Fitting a nanobody to the DNA-binding domain of primosomal protein N'

A surface that mixes aromatic rings with charged, flexible loops poses a chemical problem: a binder must cover the rings without stranding a charge or placing like charges together. The target here, the 3' DNA-binding domain of primosomal protein N' from Rhizobiaceae, presented such a surface. All structures and binding effects below were computed, and none was measured.

Target sequence: MTEATALLVAAVKFKWQKDDKTYDYFIPNGLAPLVEVGRKVVVETARGETTVEVVSIKSESEKAQKTILRIVEPEVADEGEKA

Starting nanobody: QVQLQESGGGLVQAGGSLRLSCAASGGILKYYLMAWFRQAPGKAREFAAGIRFAESSTDYEDSVKGRFTISRDNAKNTMYLQMNSLKPEDTAVYYCAAMYVPYADYPFYEEDVDYWGKGTQVTVSS

Predicted starting complex, target first:
Amino acid sequence: MTEATALLVAAVKFKWQKDDKTYDYFIPNGLAPLVEVGRKVVVETARGETTVEVVSIKSESEKAQKTILRIVEPEVADEGEKA
Amino acid sequence: QVQLQESGGGLVQAGGSLRLSCAASGGILKYYLMAWFRQAPGKAREFAAGIRFAESSTDYEDSVKGRFTISRDNAKNTMYLQMNSLKPEDTAVYYCAAMYVPYADYPFYEEDVDYWGKGTQVTVSS
């Protein structure tokens, strides 16, 4: 916990954004094997947790600041979609 | 598509005031924050003021803080910039911008602006 390994970065899209507009989020090491292009993941936003889609994966980013919270599984209860 | 239309620019003496307006149309503004950028002669376009979803969540570039006030009228779908104590260095083309920011402390990067207005000239004479 005293030192961190460099994290991969996911470029994600929000469903209301145009296809070529993405935002960068860090991928936590524990989620890295599960995150791939097309995966739905949950991120924190100014209005709460939101499901987004991974468009690409990068080894670095100048703009990433926040981290993916979790992946969305087909059989997992929806905890991040509360009203 | 979102369309932004600025008004209120013009010539004013130093120490004077102007109020800029930006009317927005297109029906999707609830996902976008609004901001003003400005471009002084011979300089890059720079962030001046922004207003987030909460009416009290405003950001200002240091050189305008305390003199400029950004606000909005949700009923008219219009953003305003009240500019007081104007200085010659405030001379610039002022652009209305609409952009999505994913989280509360995300900067107003020019490269992330989704929709721009055409700009309105503000000229402050001494």
């Amino acid at each position: 916990m005293t030192e961190a390994t460099a994290l991969l970065v996911a470029a994600v899209k929000f469903k209301w954004q145009k296809d070529d507009k993405t935002y960068d989020y860090f991928i936590p090491n524990g989620l890295a094997p599960l995150v791939e292009v097309g995966r739905k993941v949950v991120v924190e936003t100014a209005r709460g947790e939101t499901t987004v889609e991974v468009v690409s994966i990068k080894s670095e980013s100048e703009k990433a600041q926040k981290t993916i919270l979790r992946i969305v599984e087909p059989e997992v209860a929806d905890e991040g979609e509360k009203a | 598509q979102v369309q932004l239309q600025e008004s209120g620019g013009g010539l004013v003496q130093a120490g004077g005031s102007l109020r800029l307006s930006c009317a927005a149309s297109g029906g999707i503004l609830k996902y976008y924050l609004m901001a003003w950028f400005r471009q002084a002669p011979g300089k890059a376009r720079e962030f001046a003021a922004g207003i987030r979803f909460a009416e009290s969540s405003t950001d200002y570039e240091d050189s305008v803080k305390g003199r400029f006030t950004i606000s909005r009228d949700n009923a008219k779908n219009t953003m305003y910039l009240q500019m007081n104590s104007l200085k010659p260095e405030d001379t610039a083309v002022y652009y209305c911008a609409a952009m999505y920011v994913p989280y509360a402390d995300y900067p107003f990067y020019e490269e992330d602006v989704d929709y721009w207005g055409k700009g309105t000239q503000v000229t402050v004479s001494s």

Numbering runs sequentially along each chain, without an antibody numbering scheme. The target site included F14, W16, Y23 and Y25, the acidic D19, and the basic K21, R47, K63 and K66. The binder reached it mainly through its third complementarity-determining loop, CDR3. Every substitution below was in the binder, and each variant was built on, and compared with, the best design so far.

The first variant, P107V, replaced a CDR3 proline that only grazed target Q65. The predicted verdict was reduced binding. No reliable pose emerged, so new contacts could not be read. Proline restricts the backbone, and it may have helped shape the loop.

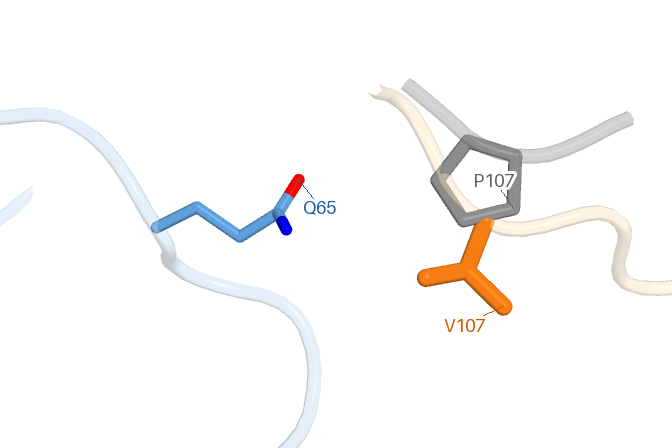
P107V near target Q65, with the old side chain in gray, the new one in orange and target residues in blue. The close-ups each come from a single predicted structure, whose polar contacts are dashed; a bond that most other predictions lack is treated as absent in the text.

Next came Y103I, A104W and D112W, all in CDR3. Y103 had rested against target Y25, Q65 and K66, A104 had brushed A46, and D112 had met K21 while forming a salt bridge with K63. Here is what the trio did in the model: it lowered affinity. The binder could not be placed confidently, leaving lost ring packing, lost charge and added bulk as possible causes.

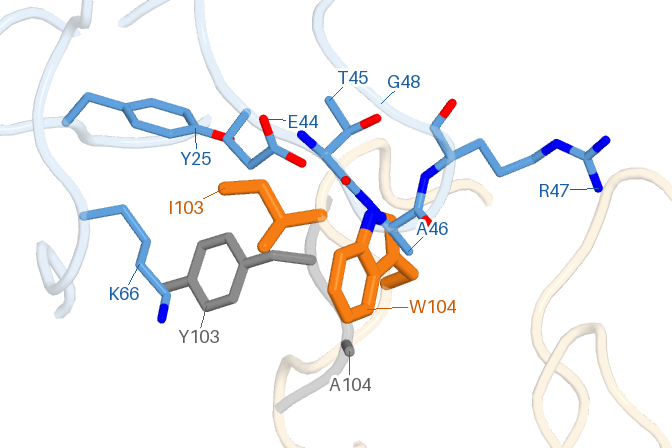
Y103I and A104W, laid onto the earlier design's pose, near target Y25, A46 and K66.

Y100G and D112S shortened two CDR3 side chains. Y100 had lain against target F14, W16 and Y23, and D112 against K21 and K63. This variant was predicted to engage the target less strongly than the starting design. Its pose was uncertain, and either the missing ring or the missing carboxylate could have mattered.

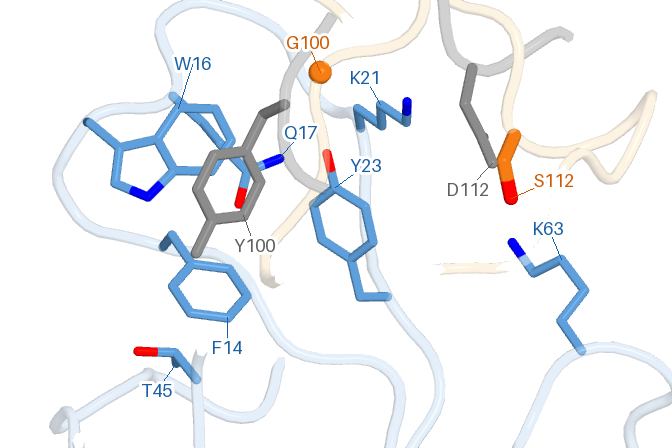
Y100G and D112S near target F14, W16, Y23, K21 and K63.

D114E lengthened a CDR3 aspartate that had formed a salt bridge with target K21. When it was modeled, the complex was destabilized, and no dependable pose remained. Keeping the negative charge was apparently not enough.

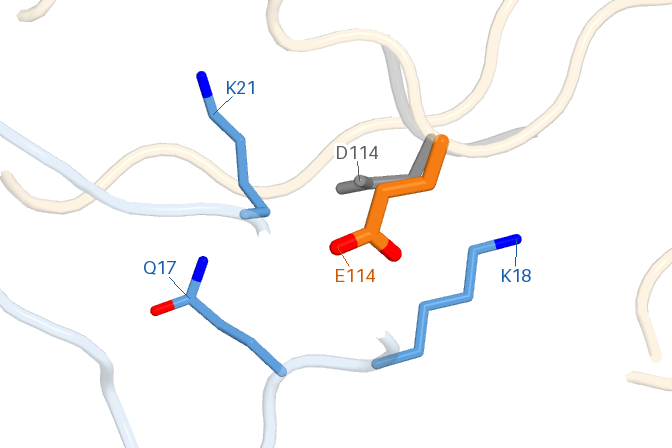
D114E near target Q17, K18 and K21.

K30E reversed a charge in CDR1, where the lysine had made no lasting contact with the target. The predicted verdict was improved binding. E30 only skimmed target R47, so the gain may have come from longer-range electrostatics, with an acid replacing a base near an arginine. K30E was carried forward.

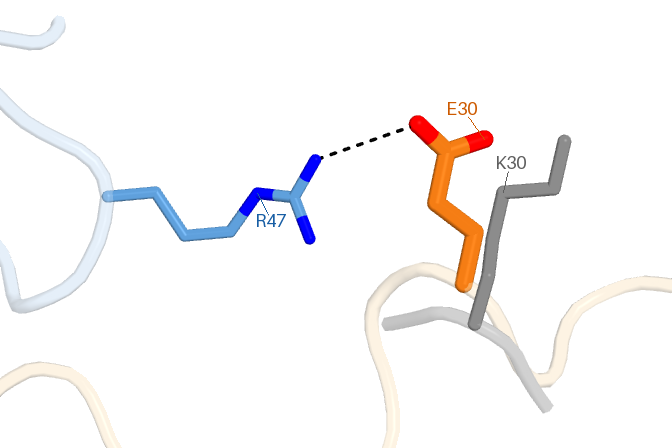
K30E near target R47.

Y31H put a smaller ring in place of the CDR1 tyrosine that had leaned on target W16. Its computed effect was to lower affinity. H31 no longer lay against W16 and made only glancing contact with R47, which suggested that the lost ring packing was the cost.

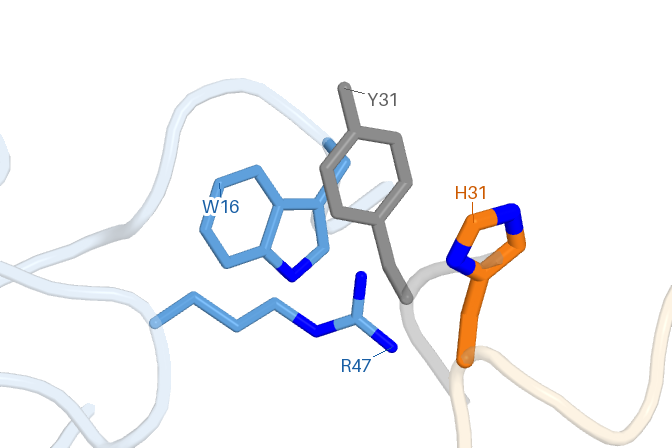
Y31H near target W16 and R47.

Y31H was then paired with D114S. Y31 had covered target W16, while D114 had paired with K21 but also sat close to the like-charged D19. This variant was predicted to engage the target more strongly than the best design so far. H31 now lay on W16, joined by binder Y32, and S114 hydrogen-bonded to D19. The backbones of binder E111 and V113 gained hydrogen bonds to K21, although some contacts were lost, including the salt bridge from binder D105 to K66.

Because Y31H alone had hurt, the comparison pointed to D114S as the helpful change in this pairing. Serine probably replaced repulsion from D19 with a hydrogen bond. Both substitutions were kept.

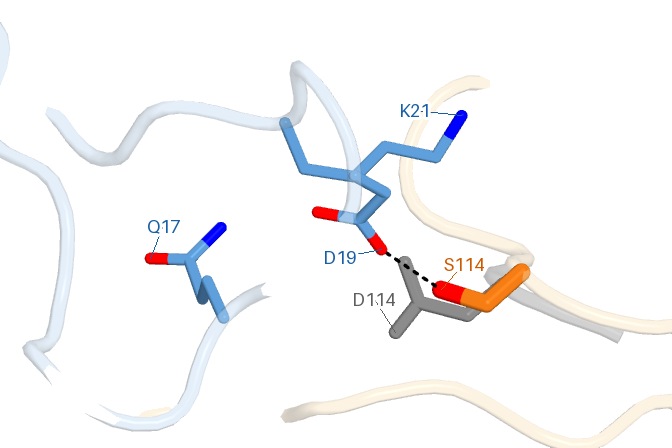
D114S near target Q17, D19 and K21.

E111W replaced a CDR3 glutamate that had a salt bridge to target K63 and a backbone hydrogen bond to K21. When it was modeled, the complex was destabilized. W111 kept the backbone bond and lay against K63, but a bulky neutral ring seemed to suit this lysine-rich edge less well than an acid.

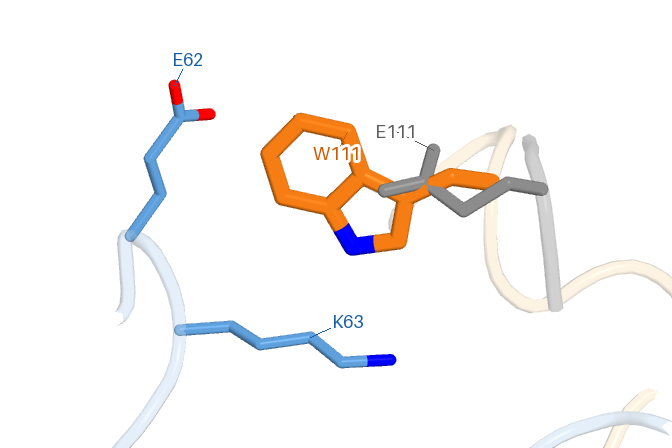
E111W near target E62 and K63.

Y106N, P107L and E111D were introduced together in CDR3. Y106 had hydrogen-bonded to target K63, P107 had grazed Q65, and E111 had held K21 and K63. The predicted verdict was greatly reduced binding, with no trustworthy pose. Losing the proline again may have unsettled the loop, but the three effects could not be separated.

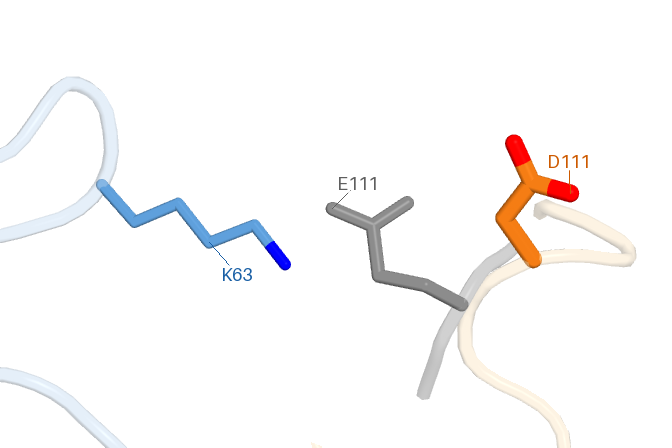
E111D near target K63.

H31Y, L33M and Y100R spanned CDR1 and CDR3. H31 had rested on target W16, L33 had no regular contact, and Y100 had covered F14, W16 and Y23. Together they lowered computed affinity sharply. Y31 moved to R47, M33 found no steady partner, and R100 retained only W16, while binder Y32 also left W16. Poorer coverage of the target's rings was a plausible cause, despite the return of the D105 salt bridge to K66.

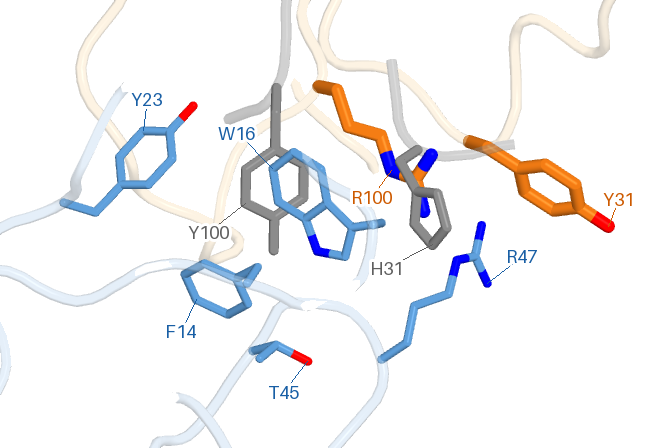
Y100R and H31Y near target F14, W16, Y23 and R47.

L29S made a CDR1 position small and polar, where leucine had not consistently touched the target. This variant was predicted to engage the target about as strongly as the best design so far. S29 brushed W16, and binder Y103 and D105 gained hydrogen bonds around Q65 and K66, while E30 and the CDR2 residue F53 lost contacts with R47. These changes may have canceled out, and L29S was not adopted here.

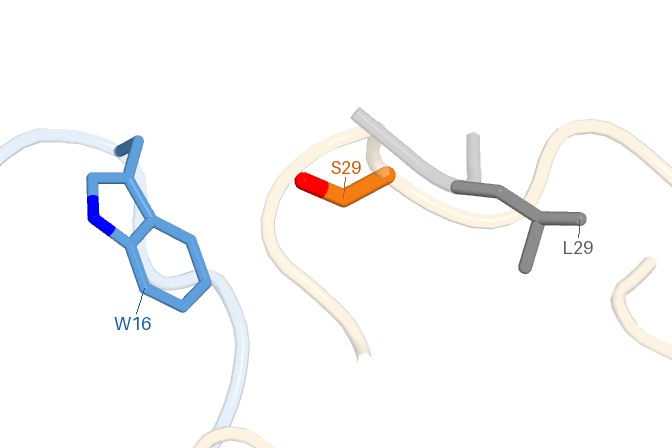
L29S near target W16.

Y106D and Y109W altered two CDR3 tyrosines flanking target K63, the first hydrogen-bonded to it and the second lying against it. When the pair was modeled, the complex was strongly destabilized. D106 bonded to Q65 instead, and W109 had no stable contact. Binder E111 also lost its salt bridge to K63, and V113 its bond to K21. The combined loss of contacts around these lysines was the likely cause.

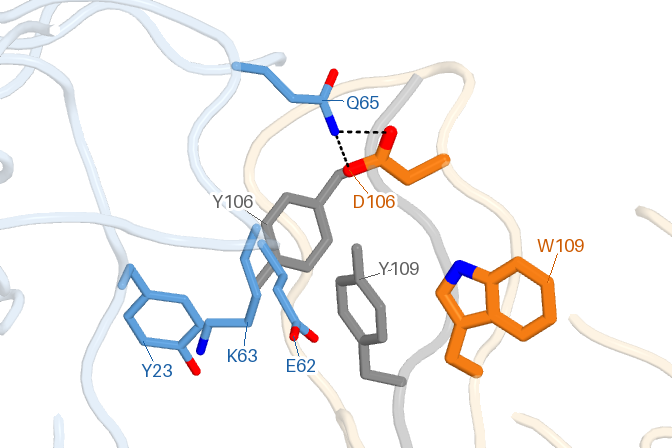
Y106D and Y109W near target Y23, K63 and Q65.

D112G removed the CDR3 side chain that had formed a salt bridge with target K63. The predicted verdict was greatly reduced binding, and the pose became unreliable. As a lone substitution, it argued that this aspartate mattered, although glycine's flexibility could have added to the loss of charge.

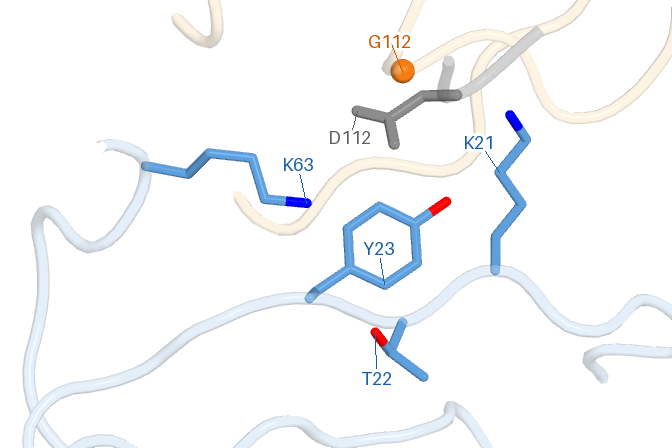
D112G near target K21, Y23 and K63.

Y103L was combined with S114A in CDR3. Y103 had nestled among target Y25, T45, Q65 and K66, and S114 had hydrogen-bonded to D19. The computed effect was a steep fall in affinity, without a credible pose. Leucine lacks the broad, flat ring and alanine lacks the hydroxyl, so either could have been responsible.

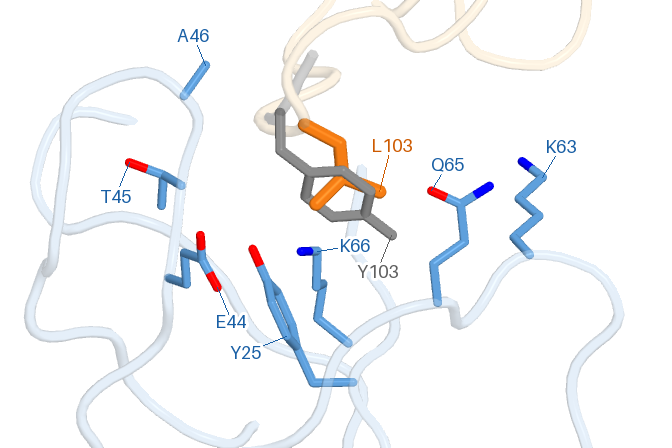
Y103L near target Y25, T45, Q65 and K66.

V113F enlarged a CDR3 residue whose contact had been a backbone hydrogen bond to target K21. This variant was predicted to engage the target far less strongly than the best design so far, and it could not be placed with confidence. The contacts did not explain why, though a large ring might have distorted the loop.

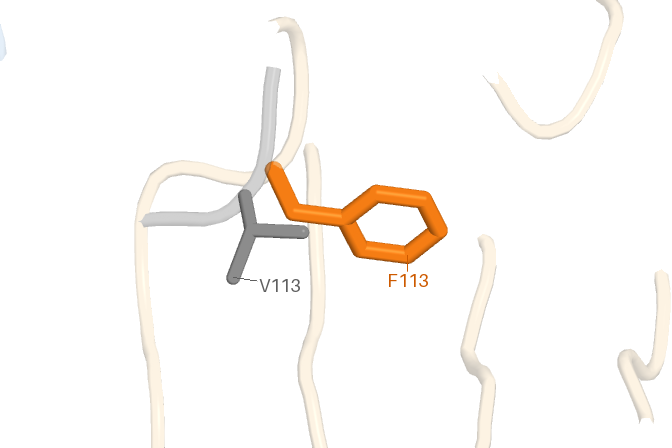
V113F, with no target residue close enough to be drawn.

Y100F and Y103L changed two CDR3 tyrosines. Y100 had covered target F14, W16 and Y23, and Y103 had met Y25, T45, Q65 and K66. When they were modeled, the complex was severely destabilized and had no convincing pose. Suspicion fell on Y103L, shared with an earlier large loss, but it was never tested alone.

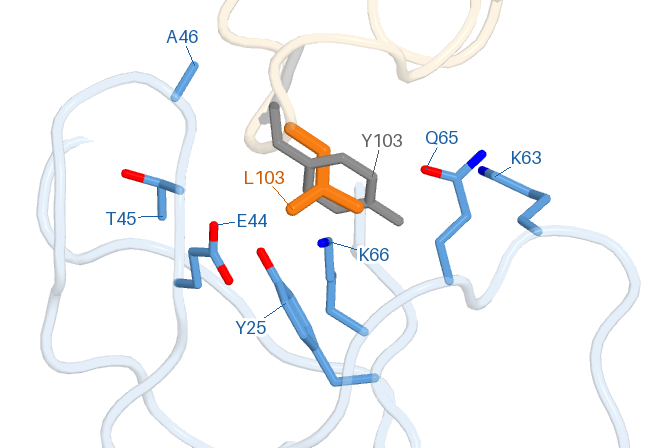
Y103L near target Y25, T45, Q65 and K66.

L29S, Y100F and E111D were then combined. L29 had lacked a steady contact, Y100 had lain on target F14, W16 and Y23, and E111 had held K21 and K63. The predicted verdict was improved binding. F100 kept the aromatic packing and made a backbone hydrogen bond to Y23, so the tyrosine hydroxyl appeared dispensable. S29 brushed W16, and D111 kept its backbone bond to K21 but not the salt bridge to K63. Binder F53 left R47. No substitution could take sole credit, and all three were carried forward.

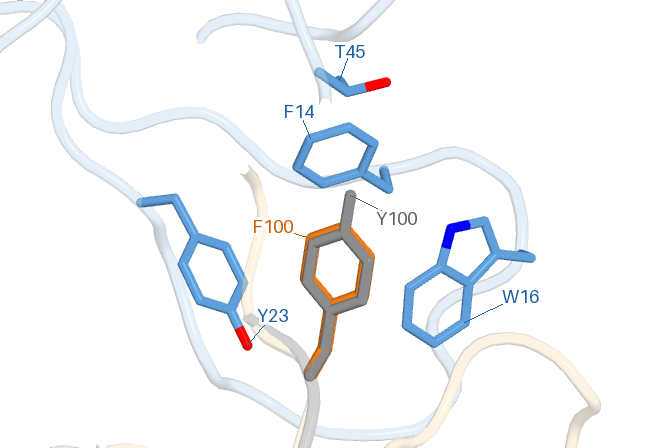
Y100F near target F14, W16, Y23 and T45.

Y106T and S114D were both in CDR3. Y106 had by now only lightly touched target Y23, K63 and Q65, while S114 had bonded to D19. The pair lowered computed affinity sharply, and the pose shifted. T106 made no lasting contact, and D114 traded D19 for a salt bridge with K21. Binder Y32 also lost D19, and Y109 left K63. An acid returning near D19 may have displaced the loop, though Y106T could have contributed.

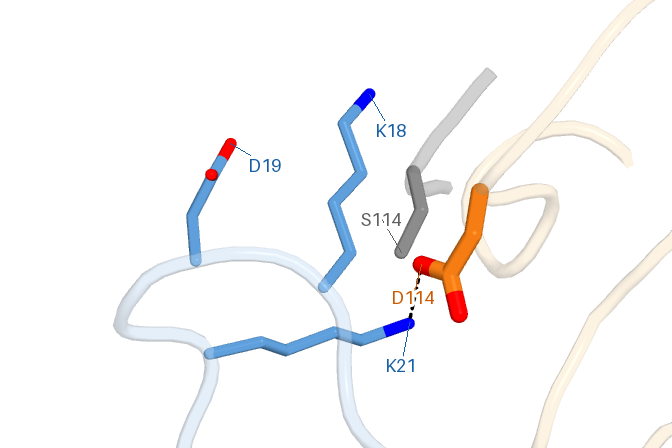
S114D near target K18, D19 and K21.

The best design overall therefore carried L29S, K30E, Y31H, Y100F, E111D and D114S. It was predicted to bind far better than the starting nanobody, with moderate confidence in its modeled interface.

Final design: QVQLQESGGGLVQAGGSLRLSCAASGGISEHYLMAWFRQAPGKAREFAAGIRFAESSTDYEDSVKGRFTISRDNAKNTMYLQMNSLKPEDTAVYYCAAMFVPYADYPFYEDDVSYWGKGTQVTVSS

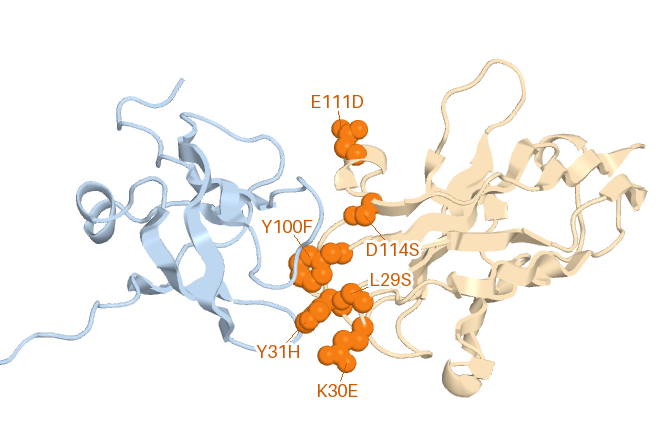
The final complex, with the target in pale blue, the binder in pale orange and the side chains that differ from the start as orange spheres.

For this target, the predictions favored rings over the aromatic patch: binder F100 on target F14, W16 and Y23, with H31 and Y32 also on W16, although histidine helped only in company with S114. Binder P102 lay on F14 and Y23 and bonded backbone to backbone with A46, which F53 also touched. Tyrosine was favored at binder 103, against target Y25, T45, Q65 and K66, though it was only ever replaced alongside other changes.

At the charged edges, the predictions favored binder D112 and Y109 against target K63, an acid at 111, and an acid at 30 near R47. Target K21 was held by the backbones of binder 111 and 113, while D19 was best met by neutral hydrogen-bonding groups from S114 and Y32. They argued against an acid at 114, glycine at 112, bulky rings at 111 or 113, and replacing P107. Variants that removed the ring at 100, 103 or 106 also all fared worse in the models, so those rings are best retained.